A nanobody against a Planctomycetaceae SPOR domain-containing protein

The starting design is a nanobody that sets all three of its CDR loops against strands and loops of its target, a SPOR domain-containing protein from Planctomycetaceae. No experiment stands behind this account: the structures and the effect of each change are computed.

Target: MFTFAVRLKQYQNDWYITVDGHRNAVHLRQKLQRKGLEGSRLQQLDGTSNYTFRIPQTSLATRVQLQKILRQHQQVRLLP

Starting nanobody: QVQLVETGGGLVQTGGSLRLSCKASGRTSSILVMGWFRQAPGKERDFVAKIRLPFDTTTYADSVKGRFTISRDNASNMVYLLMNNLKPEDTAVYYCAAAKDFFSKLTRPSEYDYWGQGTQVTVSS

Modelled complex:
Amino acid sequence: MFTFAVRLKQYQNDWYITVDGHRNAVHLRQKLQRKGLEGSRLQQLDGTSNYTFRIPQTSLATRVQLQKILRQHQQVRLLP
Amino acid sequence: QVQLVETGGGLVQTGGSLRLSCKASGRTSSILVMGWFRQAPGKERDFVAKIRLPFDTTTYADSVKGRFTISRDNASNMVYLLMNNLKPEDTAVYYCAAAKDFFSKLTRPSEYDYWGQGTQVTVSS
Repeated sequence: MFTFAVRLKQYQNDWYITVDGHRNAVHLRQKLQRKGLEGSRLQQLDGTSNYTFRIPQTSLATRVQLQKILRQHQQVRLLP
Repeated sequence: QVQLVETGGGLVQTGGSLRLSCKASGRTSSILVMGWFRQAPGKERDFVAKIRLPFDTTTYADSVKGRFTISRDNASNMVYLLMNNLKPEDTAVYYCAAAKDFFSKLTRPSEYDYWGQGTQVTVSS
């Protein structure tokens, strides 16, 4: 089973998620959207295979829900 | 509403090093990218390096990769450009720039919202 790296960081009341691989980023963003966590469009980070999107934090529950989904995902390797 | 002030320019011999600093002040919370550009006499303003918040992802022009390092101090609103192994071709006025736009490639001057006044770097042979 192959995993892909994910980083998660809060900045200015938004959660930024960086995902290794375009297909992985698309699928993770779609999964989060189905759980009610609407993400921005994807931005490729220049010179890398990483893609970033953001999810607005509308409540404290947003953080808990987002972290729970990422930690429970069998293929996500959540980096510090 | 955002002010950028560069310091650290000067005269240095080929092979030398300099560190440029950029202090951001004002409404800095809207800034998502900070970068450095340079302009040699008779040339256009060229991209040097940028750092994208919040992960501090760095991008460099090919001509400076391996020699220059951009970094940031979040607590002080400072951005730095460490320039090692300087060459006469690096002689230019160096400008700090900042952008609110997360989604542009941000290698063109027109994509940046705020600019410093520049600091001269001169590399003698």

Residues are numbered sequentially along each chain, without an antibody numbering scheme. In CDR1, the binder's S29 and I31 make backbone hydrogen bonds to the target's Q12 and Y11, and L32 rests on Y11. CDR2 lays L53, P54 and F55 over a patch including the target's K9, Y11 and Y16, while K50, T57 and T59 meet the target's L45 and D46. From CDR3, F102 touches the target's Y16, Q43 and T52, and F103 its S40 and R41. Each round alters the template, meaning the best design so far.

The first round tests R52→F, which relative to the template is predicted to bind better. The binder's arginine in CDR2 only grazes the target's Q43 and L45, whereas phenylalanine packs against Y16, L45 and T52. A ring plausibly suits this largely nonpolar surface better than a charged group does. Nearby, the binder's L32 gains the target's Y16 and P54 lets go of its K9. F52 enters the template.

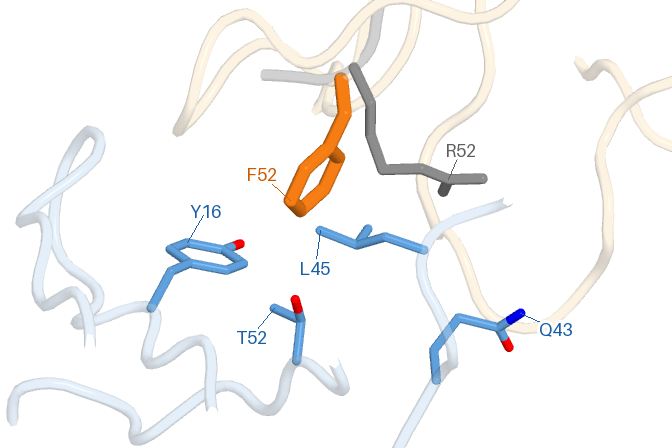
R52→F beside the target's Y16, Q43, L45 and T52, with the old side chain gray, the new one orange and target residues blue. These views use one predicted model apiece and draw its polar contacts as dashes; a bond that most other predictions lack is treated as absent in the text.

For P54→I, the computed call is worse. The binder's proline lies against the target's Y11 and Y16, but with isoleucine no reliable placement of the binder emerges. Proline is compact and restrains the backbone, and either property may matter in this part of CDR2. The template keeps it.

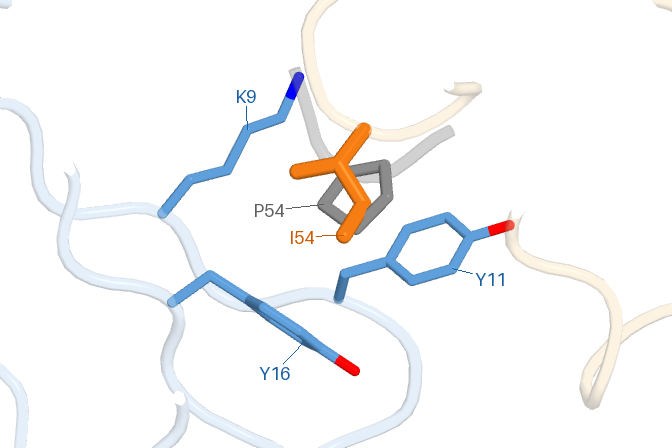
P54→I with the target's K9, Y11 and Y16.

With P54→S + F55→G, predicted binding is greatly weakened. The original CDR2 pair covers the target's R7, K9, Y11, Y16 and T18, and the variant has no trustworthy pose. Less nonpolar surface and a looser loop are both plausible causes, though neither change can be blamed individually. Both are dropped.

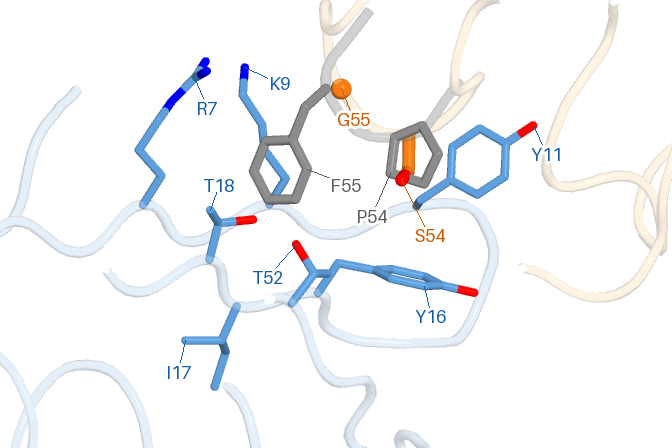
P54→S + F55→G laid onto the earlier pose, near the target's R7, K9, Y11, Y16 and T18.

In the P54→V variant, modelled recognition of the target is about equal to the template's. Valine preserves the packing on the target's Y11 and Y16 and makes a backbone hydrogen bond to K9, while the binder's framework R72 comes near that same lysine, positive against positive. Since valine is close to proline in size and one carbon smaller than isoleucine, fit may count for more than the ring itself. Proline stays.

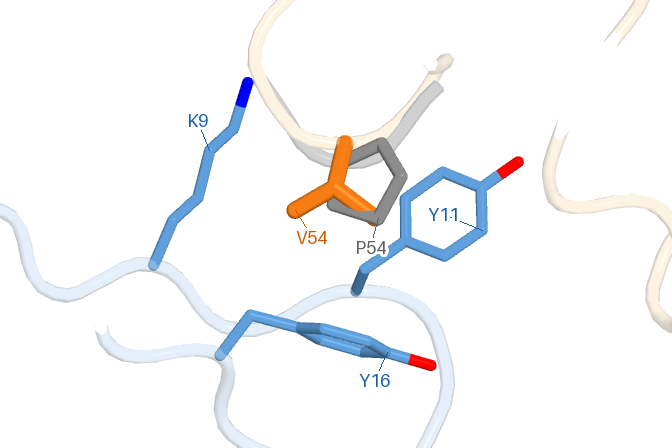
P54→V with the target's K9, Y11 and Y16.

T57→F makes predicted binding stronger. Both side chains at this CDR2 position touch the target's L45, but phenylalanine offers the leucine a broader hydrophobic face, a likely source of the gain. The binder's T59 also acquires a hydrogen bond to the target's D46. F57 is carried forward.

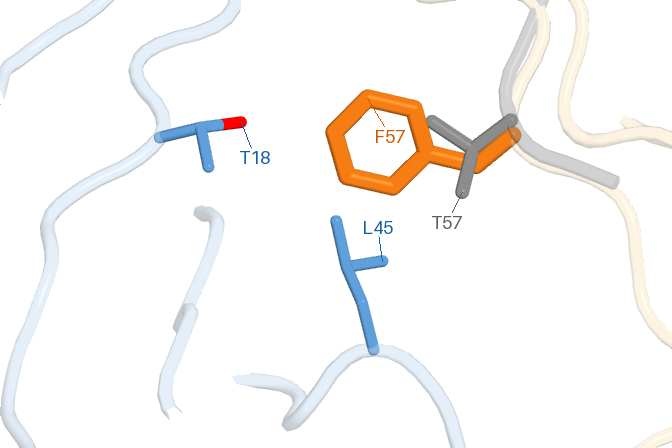
T57→F with the target's T18 and L45.

Relative to the template, P54→Y is expected to bind far worse. Proline's seat against the target's Y11 and Y16 gives way to an uncertain pose. Tyrosines can stack on one another, but a site that accepts proline and valine may have no room for a third aromatic ring. The change is discarded.

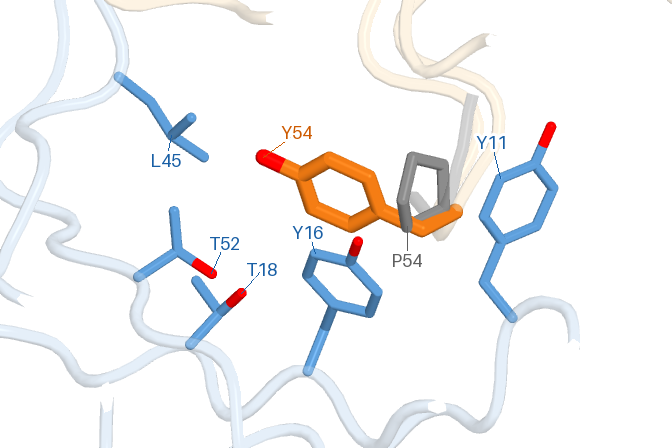
P54→Y among the target's Y11, Y16, T18, L45 and T52.

The prediction for L32→W + P54→G is far worse. The binder's L32, in CDR1, and P54 both lean on the target's Y11, and the variant cannot be placed with confidence. It adds bulk on one side of that tyrosine and removes a side chain on another, and the two effects cannot be separated. Neither is kept.

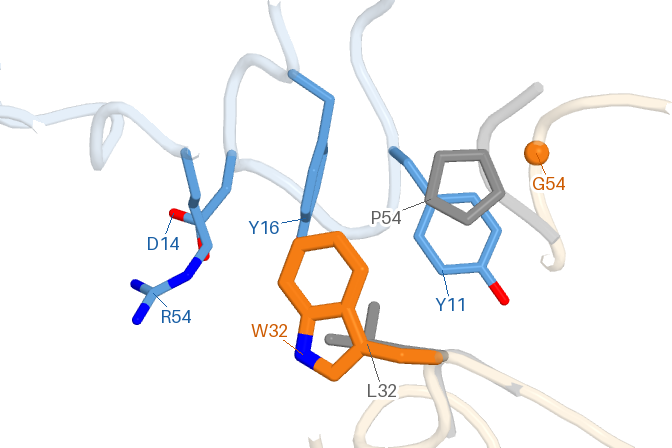
L32→W + P54→G laid onto the earlier pose, near the target's Y11, D14, Y16 and R54.

With S104→Q, computed binding is weakened. Serine and glutamine at this CDR3 position both just brush the target's Q43, so the longer side chain earns nothing. The binder's F102 meanwhile loses the target's Y16, which suggests an indirect cost through a shift in the loop. Serine remains.

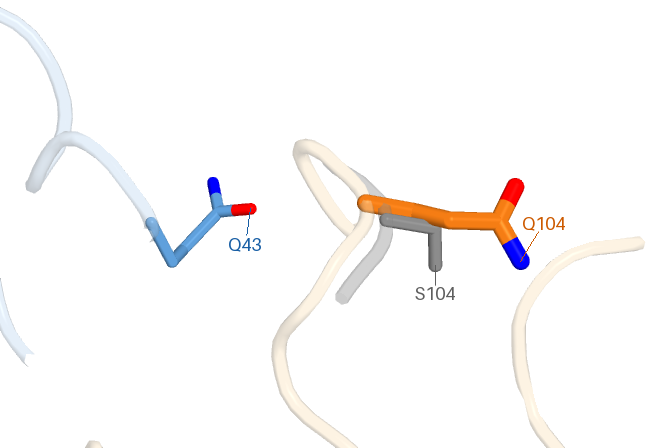
S104→Q beside the target's Q43.

In the T59→I variant, predicted recognition is poorer than in the template. The binder's threonine, in CDR2, packs on the target's D46 and hydrogen-bonds to it, while isoleucine hardly reaches it. Both side chains are branched, but only threonine has a hydroxyl to offer a carboxylate, which probably explains the loss. T59 is retained.

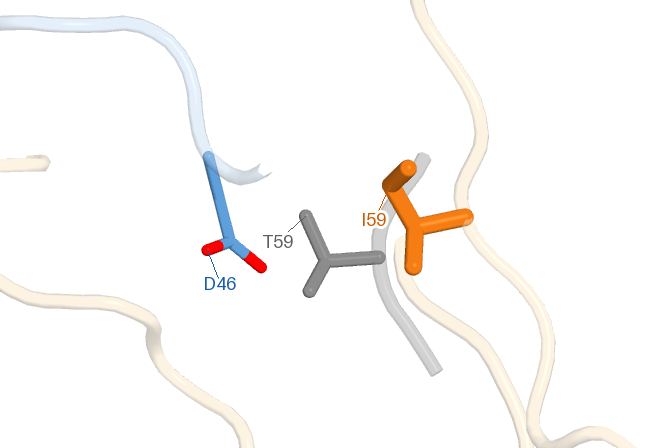
T59→I beside the target's D46.

F55→L makes modelled binding stronger. The binder's phenylalanine spreads over the target's R7, K9, Y16 and T18, whereas leucine settles on K9 and L45. P54 regains its backbone hydrogen bond to the target's K9, although I31 loses its bond to Y11 and F52 leaves the target's L45 and T52. The contacts do not clearly explain the gain, but the smaller hydrophobic group may let CDR2 sit more comfortably. L55 joins the template.

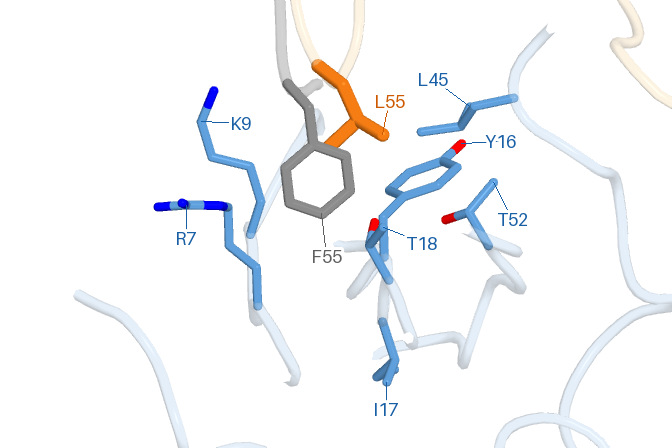
F55→L with the target's R7, K9, Y16, T18, L45 and T52.

Compared with the template, P54→L + L55→G is predicted to bind far worse. The original binder residues engage the target's K9, Y11, Y16 and L45, and no dependable pose survives their replacement. Moving the leucine one place along the loop apparently cannot stand in for that arrangement. The template is unchanged.

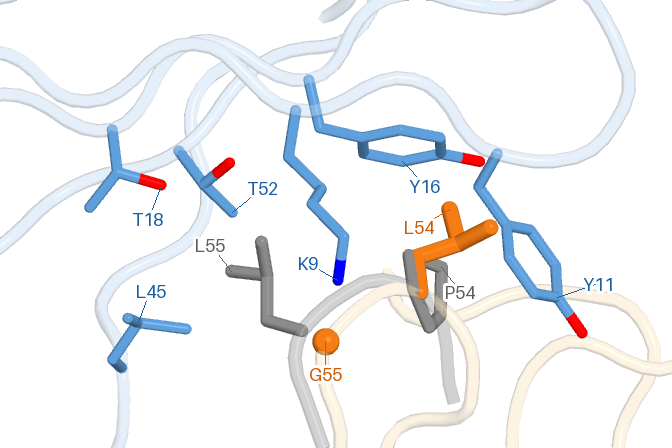
P54→L + L55→G laid onto the earlier pose, near the target's K9, Y11, Y16 and L45.

For S29→T, the computed call is no real difference. Either residue at this CDR1 position makes a backbone hydrogen bond to the target's Q12, a contact that an extra methyl group has little reason to disturb. Serine stays.

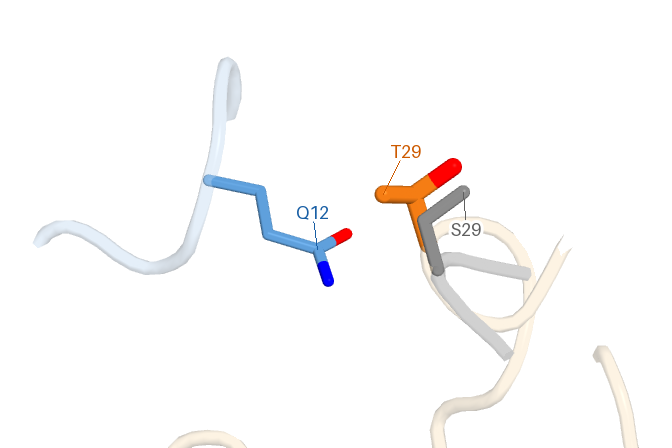
S29→T beside the target's Q12.

With L55→Q, predicted binding is greatly weakened. Glutamine gives up leucine's contact with the target's L45, packs on R7 and K9, and hydrogen-bonds to T18 and the backbone of Y16. The binder's I31 and F52 recover the contacts they lost with F55→L, while P54 loses its bond to K9. New hydrogen bonds need not repay the cost of stripping water from an amide, and this position seems to prefer a nonpolar group. Leucine is kept.

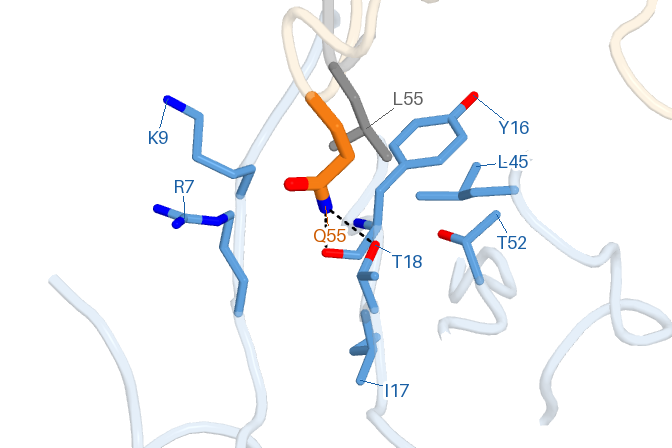
L55→Q with the target's R7, K9, Y16, T18, L45 and T52.

In the F102→L variant, modelled recognition is poorer than in the template. The CDR3 phenylalanine spans the target's Y16, Q43 and T52, but leucine holds only Q43, adding a backbone hydrogen bond to it. That bond seems not to make up for the lost packing, and the change is set aside.

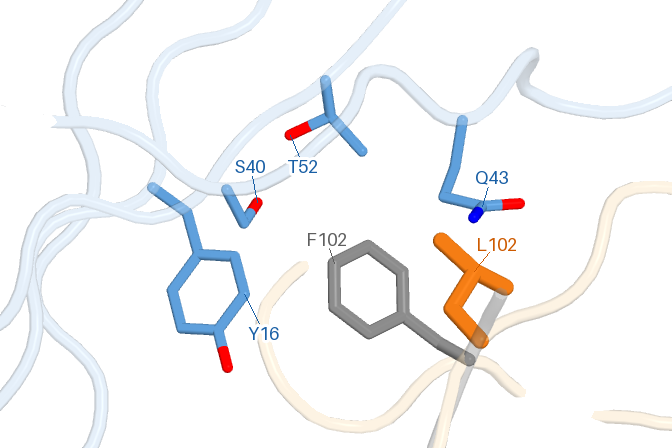
F102→L with the target's Y16, S40, Q43 and T52.

P54→Q + F103→Y makes predicted binding much weaker. Glutamine still meets the target's Y11 and Y16 but lacks proline's backbone bond to K9, and tyrosine in CDR3 keeps the target's R41 but not S40. Neighbouring contacts rearrange, with the binder's F52 leaving Y16, L55 leaving K9 and F57 leaving D46, against a few gains. Earlier rounds cast suspicion on position 54, though the pair does not isolate it. Neither change is adopted.

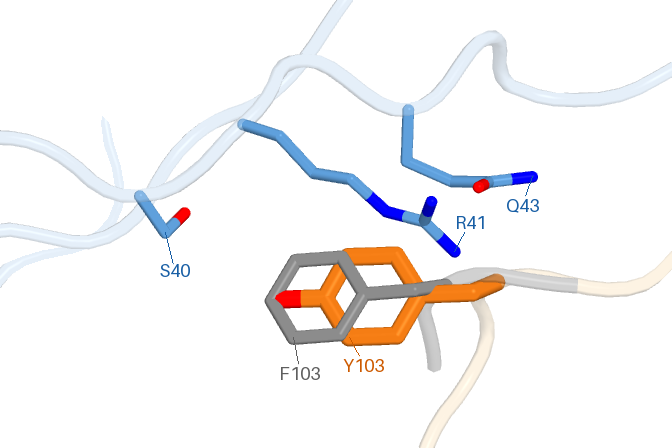
F103→Y with the target's S40, R41 and Q43.

Relative to the template, F102→T + F103→Y is predicted to bind better. Threonine gives up phenylalanine's reach to the target's Y16 and T52, but packs on Q43, hydrogen-bonds to it and makes a backbone bond to R41. Tyrosine again rests on R41 alone. The binder's F52 picks up Q43, L55 reaches the target's T52 and D56 forms a salt bridge with K9, while L32 loosens from Y11 and P54 loses its bond to K9. A small hydroxyl-bearing residue may suit this polar edge in a way leucine cannot, but the credit belongs to the pair. Both enter the template.

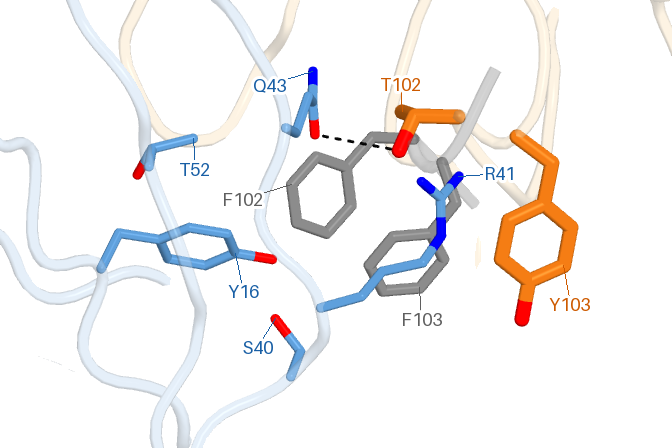
F102→T + F103→Y with the target's Y16, S40, R41, Q43 and T52.

The prediction for F57→T is far worse. The binder's ring by now covers the target's L45, D46 and T48, whereas the restored threonine scarcely touches L45. This reversal supports the reading that the loop rewards a broad side chain. F57 stays.

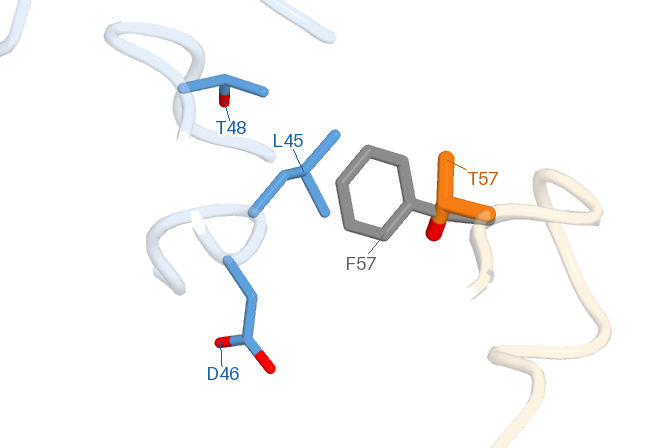
F57→T with the target's L45, D46 and T48.

With L32→F + P54→M, computed binding is greatly weakened. The binder's L32 only skims the target's Y11 and Y16, against which P54 packs, and the variant finds no convincing pose. Two larger side chains may crowd those tyrosines, though their shares are unknown. Both are dropped.

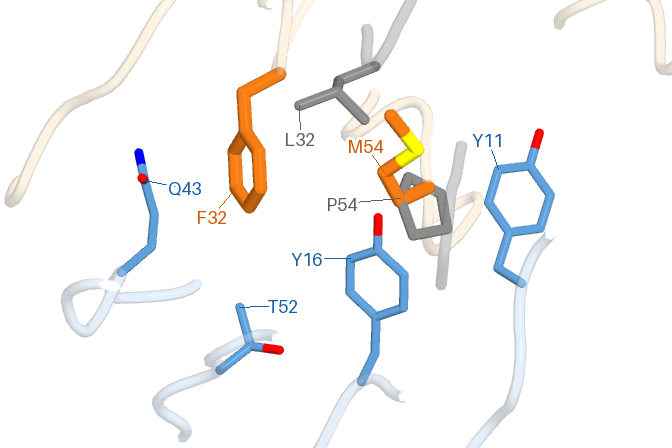
L32→F + P54→M with the target's Y11, Y16, Q43 and T52.

In the P54→H variant, predicted recognition is far poorer than in the template. Proline's packing on the target's Y11 and Y16 again yields to an unreliable pose. Histidine is larger and more polar, consistent with a site that accepts only compact nonpolar residues. Proline is retained.

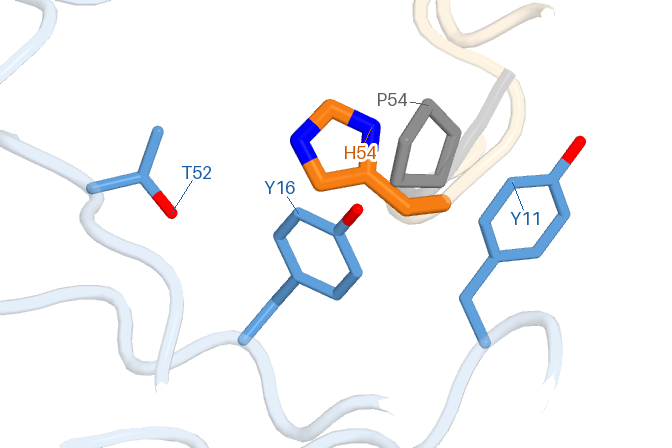
P54→H with the target's Y11, Y16 and T52.

The best design overall carries R52→F + F55→L + T57→F + F102→T + F103→Y. It is predicted to bind far better than the start, with a confidently modelled interface.

Final nanobody: QVQLVETGGGLVQTGGSLRLSCKASGRTSSILVMGWFRQAPGKERDFVAKIFLPLDFTTYADSVKGRFTISRDNASNMVYLLMNNLKPEDTAVYYCAAAKDTYSKLTRPSEYDYWGQGTQVTVSS

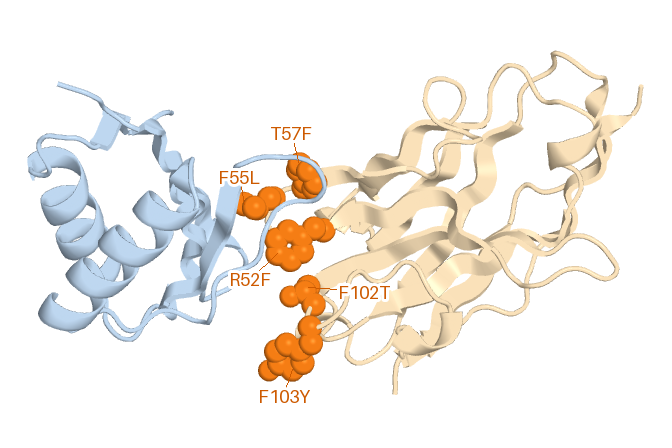
The whole final complex, with the target pale blue, the binder pale orange and side chains that differ from the start as orange spheres.

For this target, the predictions favor a closely fitted, hydrophobic CDR2: phenylalanine at 52 against the target's Y16 and Q43, proline or valine at 54 against Y11 and Y16, leucine at 55 between K9, L45 and T52, and phenylalanine at 57 over the L45 loop. Polar partners surround that core. The binder's T59 and K50 hold the target's D46 and its D56 pairs with K9, although only T59 among these is tested. In CDR3, threonine at 102 together with tyrosine at 103 is preferred against the target's R41 and Q43, while in CDR1 either serine or threonine serves at 29.

The predictions argue against anything bulkier than valine at binder position 54, glutamine at 55 or 104, a return to threonine at 57, loss of the hydroxyl at 59, and leucine alone at 102. Glycine at 54 or 55 and aromatic residues at 32 appear only in unfavorable pairs, so those warnings are less certain.